Q: The target is a muconolactone isomerase domain-containing protein from Alphaproteobacteria: MQFFALLVRNTEKFTDADFAPLLPGEAEQRRTLYAEGAVRQVWNRGDIPGSGMMFEAGSDADVRSHLATLPLVKAGMMDIAAVVPLQPYPGFGPKR

The starting antibody Fv, numbered sequentially along each chain, is: VH: QVQLQESGPGLVKPSETLSLTCTVSGFSVSLPWWHWVRQAPGKGLEWLGVILIKGRTTYNTPFTSRLTISVDTSKNQFSLKLSSVTAADTAVYYCARIDEGFNVHWGQGTLVTVSS VL: EIVLTQSPDFQSVTPKEKVTITCRASQSVHRQLHWYQQKPDQSPKLLIKHASTLESGIPSRFSGSGSGTDFTLTINSLEAEDAATYYCQQDLGVKVTFGQGTKLEIK

A model of the two together, with the target as the first chain:
């Protein structure tokens, strides 16, 4: 199943200088999730500091468990705003 | 390159506060991921807690009321205080850094005995 | 709390034999499972991180496998210096737990 996860950086508590030492490890863990097939796409948010992530997972709890491995989530520097299950859009099917 | 060394009293009386210091070289304690772990004689490893960036702490649940972990950046040290100790708190205490990439550094450990 | 249960608690082994130690987690920890070796009066020494990645300087006779709830540490051809206690450890979130340990002795 596919899930869309929406993440927010806690910029009220933490500055760019606070984030900087964790960013290399964050990128490496995101790369690992991608290589394992758990994450299919990662975006930076254009509205507020944060990320959008497309997951292949078995459940909402499984997605949240993957997100718990991210250094910024572990440190309380990034919050999970939403995890939304998705279904395929049928309207692009072939026409006769 | 990175060294951690525990120091403090080896003997603490019951009901008093156990206080240990970890001196760090090769890294700044302003970075996150500084842990305390203990091991009672003949027993397994028990995680006590971690201090993260800006002094944020997370403690193992049984210790939340008795444990304080703190950082002294001027001395490049982080510390453990465990209040109201009993004989059950007798253990070897380790400081460690376990960072986000799972790069791991342990101190040598120091035995603390709780006895009257 | 995530409980890690190791098996066996103790094993007496002959040099050159293959040794297998298991660790079972009470819930999925994905790949956030690590293995340590501890000899008497020494600090724990990291062997394997993230289930299967061999730490630098660790002999290749050590290997790890598994994901989710079931993990295995393998010593392919045991050497006398491998007599020690072995622990698994998880860090799925911020809170860490360790397995109870597996003691290996040489026959």
């Amino acid at each position: 199943m596919q899930f869309f996860a929406l993440l927010v950086r806690n910029t009220e508590k933490f500055t760019d200088a606070d984030f900087a030492p964790l960013l290399p490890g964050e990128a490496e863990q995101r790369r690992t999730l991608y290589a394992e097939g758990a994450v299919r796409q990662v975006w930076n948010r254009g509205d507020i500091p944060g990320s959008g992530m497309m997951f292949e997972a078995g459940s909402d709890a499984d997605v949240r468990s993957h997100l718990a491995t991210l250094p910024l989530v572990k440190a309380g520097m990034m919050d999970i705003a939403a995890v939304v299950p998705l279904q395929p859009y049928p309207g692009f099917g072939p026409k006769r | 390159q990175v060294q951690l060394q525990e120091s403090g009293p080896g003997l603490v009386k019951p009901s008093e506060t156990l206080s240990l210091t970890c001196t760090v070289s090769g890294f700044s304690v302003s970075l996150p991921w500084w842990h305390w772990v203990r091991q009672a004689p003949g027993k397994g490893l028990e995680w006590l807690g971690v201090i993260l960036i800006k002094g944020r702490t997370t403690y193992n649940t049984p210790f939340t009321s008795r444990l304080t972990i703190s950082v002294d950046t001027s001395k490049n040290q982080f510390s453990l205080k465990l209040s109201s100790v009993t004989a059950a708190d007798t253990a070897v205490y380790y400081c460690a850094r376990i960072d986000e990439g799972f790069n791991v550094h342990w101190g040598q450990g120091t035995l603390v005995t709780v006895s009257s | 709390e995530i409980v890690l249960t190791q098996s066996p608690d103790f094993q007496s082994v002959t040099p050159k034999e293959k040794v297998t130690i298991t660790c079972r987690a009470s819930q999925s920890v994905h790949r956030q499972l690590h293995w340590y070796q501890q000899k008497p009066d020494q600090s724990p020494k990291l062997l394997i991180k993230h289930a299967s990645t061999l730490e630098s300087g660790i002999p290749s006779r050590f290997s790890g496998s598994g994901s989710g709830t079931d993990f295995t540490l393998t010593i392919n051809s045991l050497e006398a210096e491998d007599a020690a206690t072995y622990y698994c450890q998880q860090d799925l979130g911020v809170k860490v737990t360790f397995g109870q340990g597996t003691k290996l002795e040489i026959k």

A: All structures and binding outcomes here are computed predictions, not measurements.

Q: The first trial is heavy-chain P32R/L52T, where P32 rests on target L22 and L52 on target A75. What is the verdict?

A: Unfavourable; predicted binding goes down. No reliable pose emerges. Polar side chains may suit these nonpolar contacts poorly, though neither mutation is tested alone.

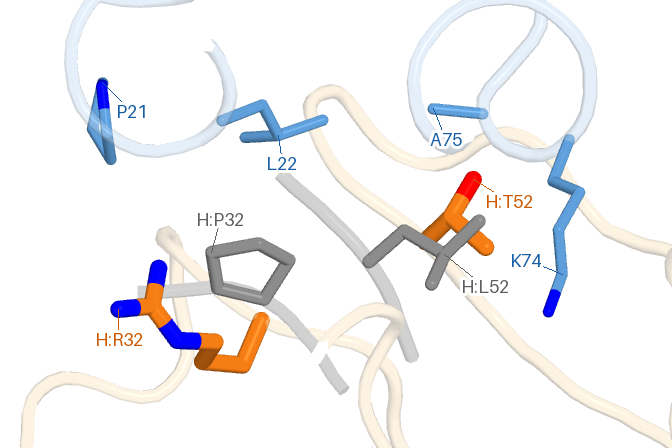
Heavy-chain P32R/L52T near target L22 and A75, with old side chains gray, new ones orange and target residues blue. Throughout, dashed lines are the polar contacts of just the one model drawn; the text counts only contacts that most of the models share.

Q: Heavy-chain L52M/K54L alters that A75 contact and replaces a lysine that touches target F14, hydrogen-bonds to K13's backbone and salt-bridges D18. What is the expected outcome?

A: Likely impaired relative to the start, with an uncertain pose. Leucine cannot make the lysine's polar bonds, which may explain it, but the methionine could contribute.

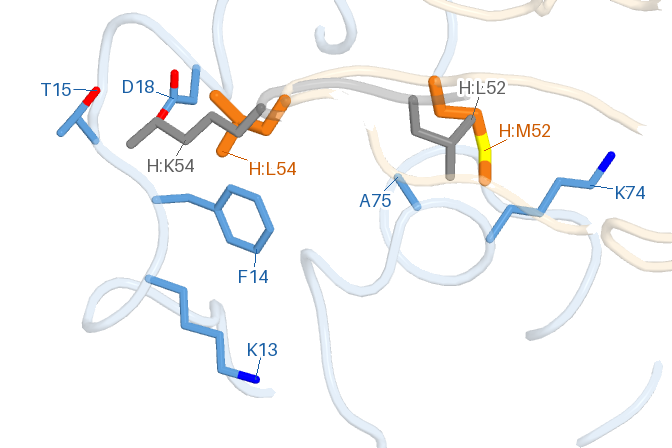
Heavy-chain L52M/K54L near target K13, F14, D18 and A75.

Q: Light-chain R31 forms a salt bridge with target E36. What does R31Q do to the complex's strength?

A: It is predicted to weaken it, so the start remains the current lead. The pose is unresolved, but neutral glutamine's poorer showing suggests the charge pair matters.

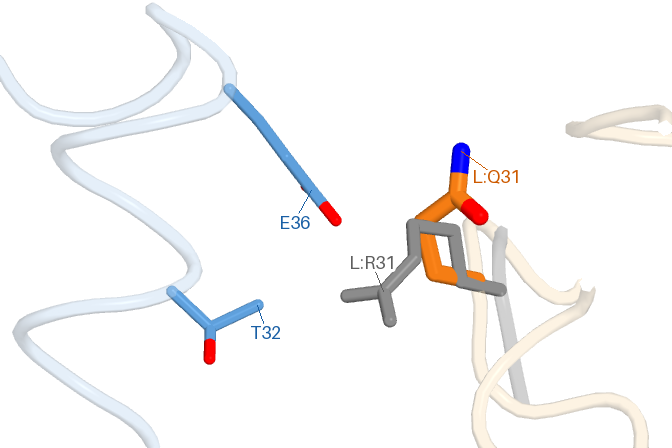
Light-chain R31Q near target T32 and E36.

Q: Heavy-chain E100 touches target P71, while G101 has no steady partner. How does E100P/G101L affect recognition?

A: Predicted recognition improves, and this becomes the current lead. Proline meets target P71 and K74, leucine reaches target G25, E28 and Q29, and light-chain G93 gains a backbone hydrogen bond to K74. Together, the mutations may stiffen CDR-H3 and cover more helical surface.

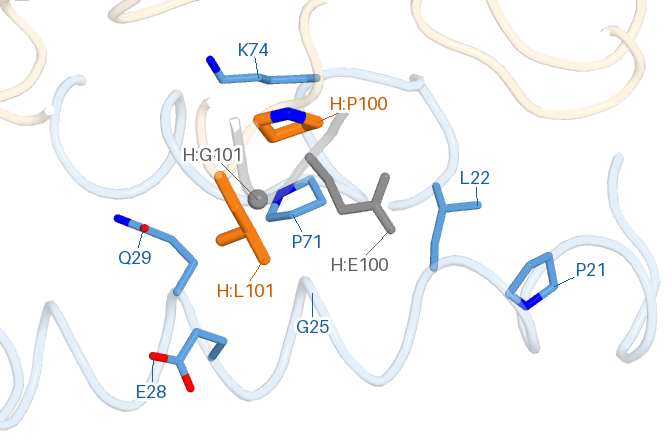
Heavy-chain E100P/G101L near target G25, E28, Q29, P71 and K74.

Q: Light-chain L92 lies against target S65, and V94 grazes target K74. What verdict would you give L92E/V94L?

A: Strongly unfavourable; modelled binding drops sharply, leaving no dependable pose. Partly burying a charge at position 92 could be costly, though V94L may share responsibility.

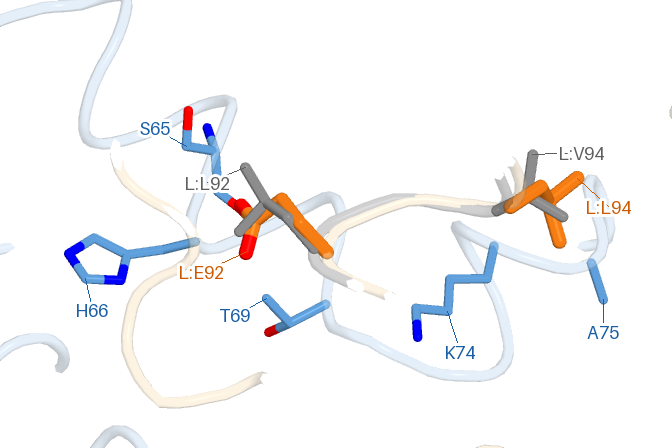
Light-chain L92E/V94L near target S65 and K74.

Q: Light-chain S28R/L92V replaces that same leucine and a serine with no stable contact. What do you expect against the current lead?

A: Likely improved, and both mutations carry forward. Arginine salt-bridges target D62, while valine keeps the S65 contact and hydrogen-bonds to target K74 through its backbone. The charge pair, a better-seated CDR-L3, or both could explain the gain.

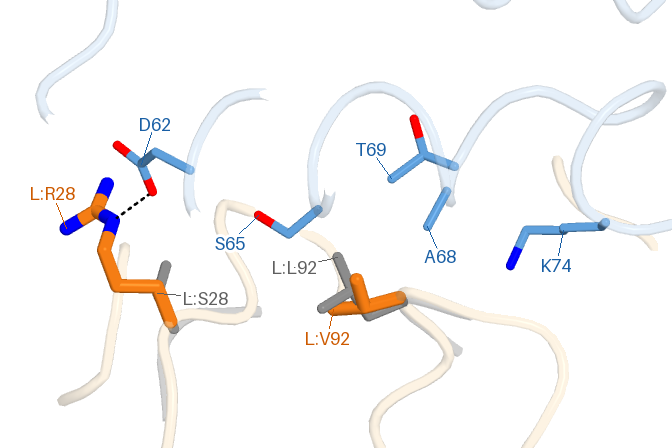
Light-chain S28R/L92V near target D62, S65 and K74.

Q: Light-chain V94 still only brushes target K74. What does V94E do to the complex?

A: It weakens it greatly in the prediction, and no trustworthy pose remains. Glutamate near lysine looks attractive, so the contacts do not explain this loss.

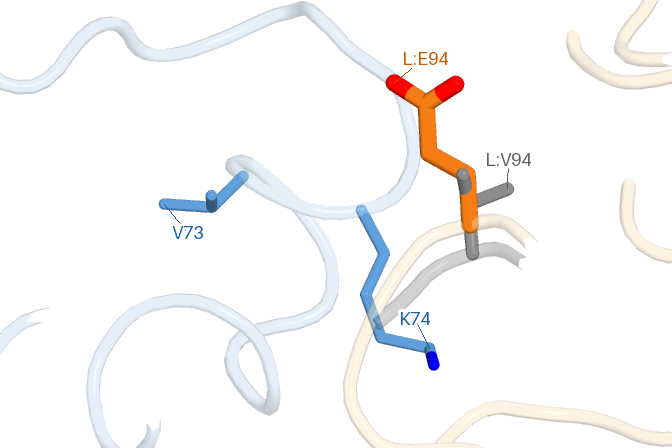
Light-chain V94E near target V73 and K74.

Q: Heavy-chain I53 nestles against target F14, D18 and M77, and light-chain G93's backbone bonds to target K74. How does I53R/G93Y affect recognition?

A: Predicted recognition suffers badly, with no clear pose. Arginine may fit poorly beside the hydrophobic F14 and M77, but this trial alone cannot separate the mutations.

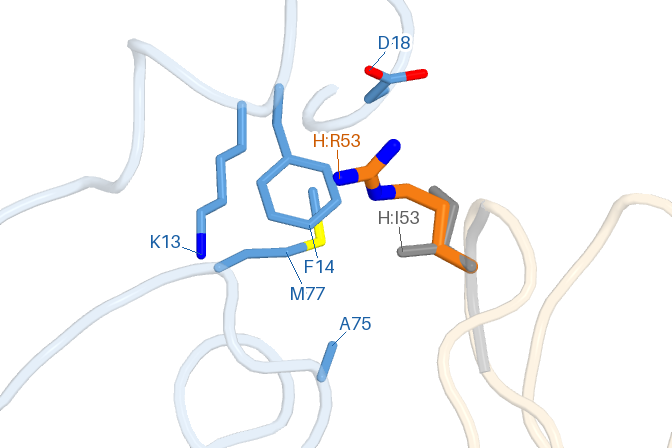
Heavy-chain I53R, overlaid on the earlier design's pose, near target F14, D18 and M77.

Q: Light-chain V92 touches target S65 and bonds through its backbone to target K74. Your verdict on V92D?

A: Very unfavourable; computed binding falls steeply. The new contacts are uncertain, but together with the L92E variant, this suggests an acid here loses water without adequate compensation.

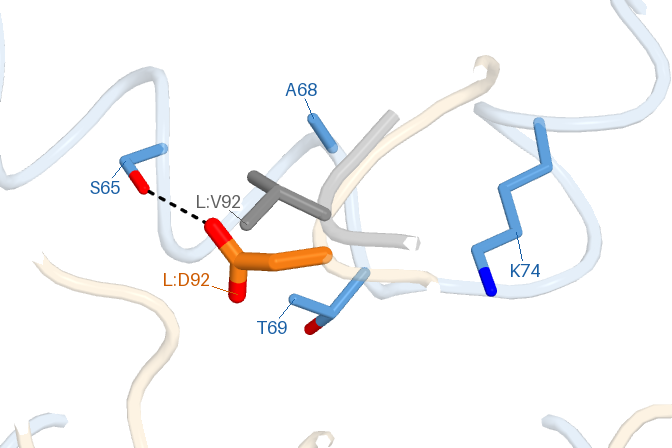
Light-chain V92D near target S65 and K74.

Q: Light-chain R28 pairs with target D62, and D91's backbone bonds to target K74. What is expected of R28L/D91E?

A: Likely much impaired relative to the current lead. Leucine still touches D62 but loses the salt bridge. Glutamate gains one with K74, and hydrogen bonds appear to target S65 and H66. However, heavy-chain W33, P100 and L101 lose contact with target P71, K74 and Q29 respectively, so the losses apparently outweigh the new bonds.

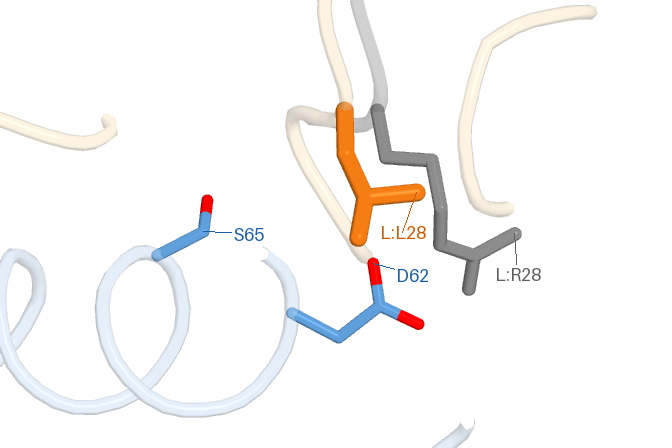
Light-chain R28L near target D62 and S65.

Q: Heavy-chain L101 lies along target E28 and Q29. What does L101D do to the complex's strength?

A: It weakens the modelled complex considerably. Aspartate only skims E28, probably because it is shorter than leucine and repelled by that glutamate.

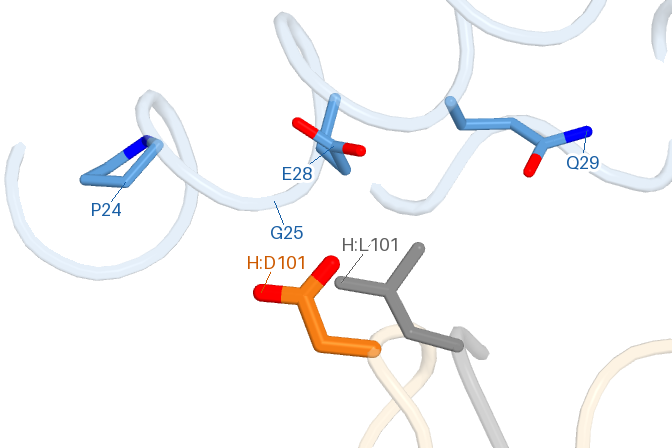
Heavy-chain L101D near target G25, E28 and Q29.

Q: How does recognition respond to heavy-chain L101I, replacing the same leucine on target E28 and Q29?

A: Predicted recognition suffers, though less than with aspartate. Isoleucine touches target G25 and E28 but misses Q29, suggesting that shape matters alongside hydrophobicity.

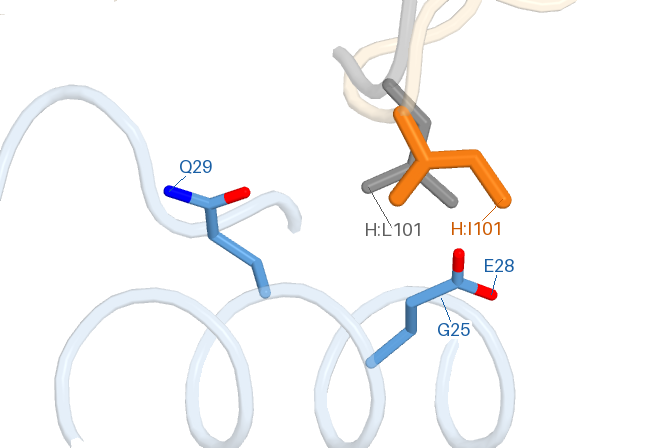
Heavy-chain L101I near target G25, E28 and Q29.

Q: Heavy-chain W33 covers target P71, K74 and A75, while light-chain V92 contacts target S65 and K74. What is the verdict on W33F/V92L?

A: Highly unfavourable; predicted binding plunges, and the pose is unsettled. The smaller ring may cover less of the helix, although restoring leucine could also hurt.

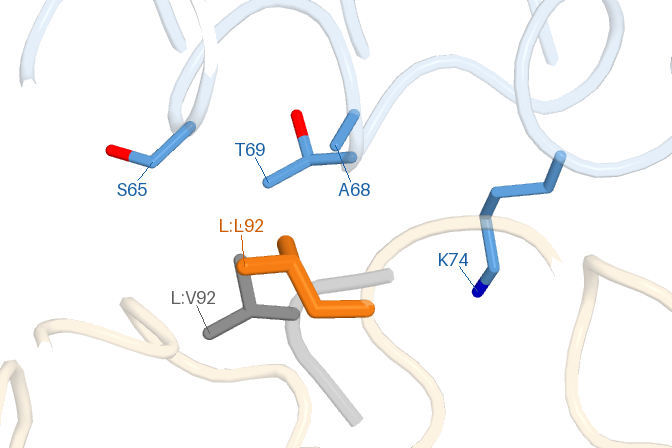
Light-chain V92L near target S65 and K74.

Q: Heavy-chain W33Y changes that tryptophan alongside light-chain Q32L, whose glutamine touches target T69. What outcome do you expect?

A: Likely far worse than the current lead, without a reliable pose. Both trials replacing tryptophan hint that its broad ring matters, but neither isolates it.

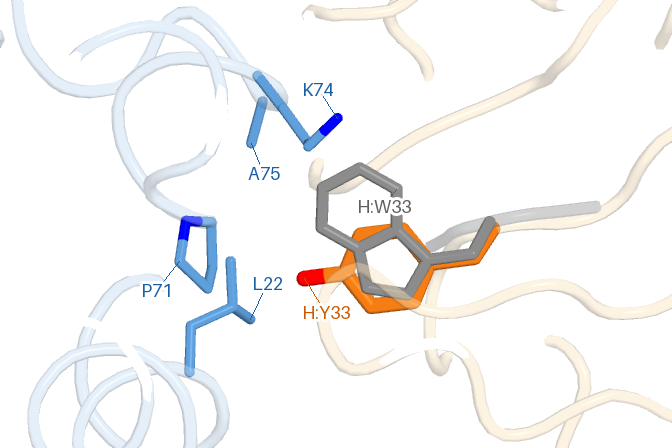
Heavy-chain W33Y, overlaid on the earlier design's pose, near target P71, K74 and A75.

Q: Light-chain G93 offers only its backbone bond to target K74. What does G93Y alone do to the complex?

A: It is predicted to strengthen it, and joins the current lead. Tyrosine keeps that bond and lies against target S65 and A68, probably covering surface glycine leaves open. This points to heavy-chain I53R as the liability in their earlier pairing.

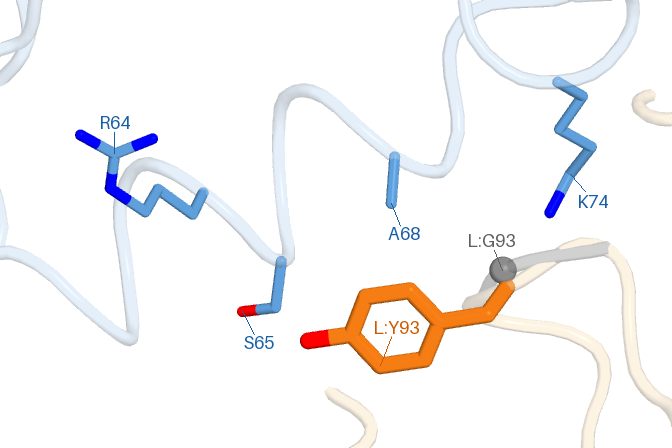
Light-chain G93Y near target S65, A68 and K74.

Q: Heavy-chain I53 contacts target F14, D18 and M77, while light-chain V96 has no lasting target contact. How does I53V/V96L affect recognition?

A: Modelled recognition improves, and both mutations are kept. Heavy-chain V53 retains those partners and adds target L22; light-chain L96 still has none. Valine may fit more snugly, or leucine may help indirectly.

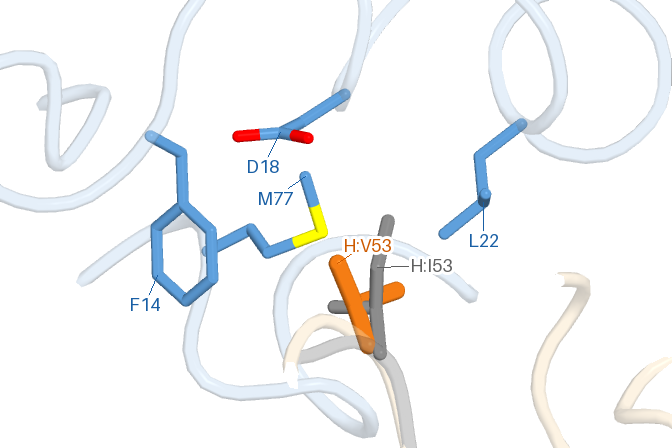
Heavy-chain I53V near target F14, D18, L22 and M77.

Q: Light-chain H30 touches target D62, S65 and H66, hydrogen-bonding to S65, and light-chain Y93 contacts target S65, A68 and K74. Your verdict on H30S/Y93N?

A: Strongly unfavourable; expected binding goes far down, and the current lead stays. No convincing pose emerges, but removing both rings plausibly strips packing from this helix.

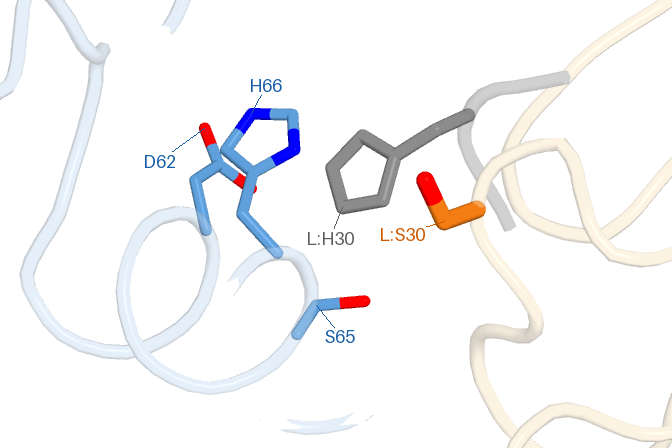
Light-chain H30S near target D62, S65 and H66.

Q: Which design ranks best overall?

A: The one with heavy-chain I53V/E100P/G101L and light-chain S28R/L92V/G93Y/V96L. It has a confidently modelled interface and is predicted to bind far better than the start: VH: QVQLQESGPGLVKPSETLSLTCTVSGFSVSLPWWHWVRQAPGKGLEWLGVILVKGRTTYNTPFTSRLTISVDTSKNQFSLKLSSVTAADTAVYYCARIDPLFNVHWGQGTLVTVSS VL: EIVLTQSPDFQSVTPKEKVTITCRASQRVHRQLHWYQQKPDQSPKLLIKHASTLESGIPSRFSGSGSGTDFTLTINSLEAEDAATYYCQQDVYVKLTFGQGTKLEIK

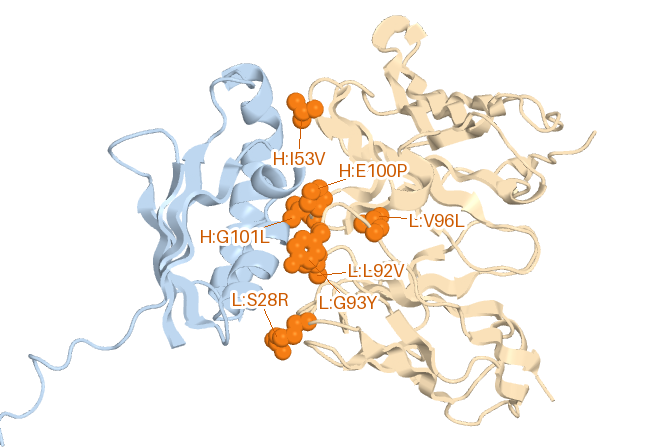
The whole final complex, with the target pale blue, the binder pale orange and side chains differing from the start as orange spheres.

Q: What does this target want from a binder?

A: The predictions favour positive charges facing its acids: heavy-chain K54 at target D18, and light-chain R28 and R31 at target D62 and E36. Only R31 is tested alone.

They also favour well-fitted nonpolar side chains on the heavy chain: valine at 53 against target F14, L22 and M77, leucine at 101 along target G25, E28 and Q29, and W33 and P100 over target P71 and K74. On the light chain, they favour rings at 30 and 93 and a compact valine at 92 around target S65, with the backbone of positions 91 to 93 bonding to target K74. Several of these preferences rest on paired mutations.

They argue against acids at light-chain 92 and 94 or heavy-chain 101, isoleucine at heavy-chain 101 and, less certainly, arginine at heavy-chain 53 or a smaller ring at heavy-chain 33.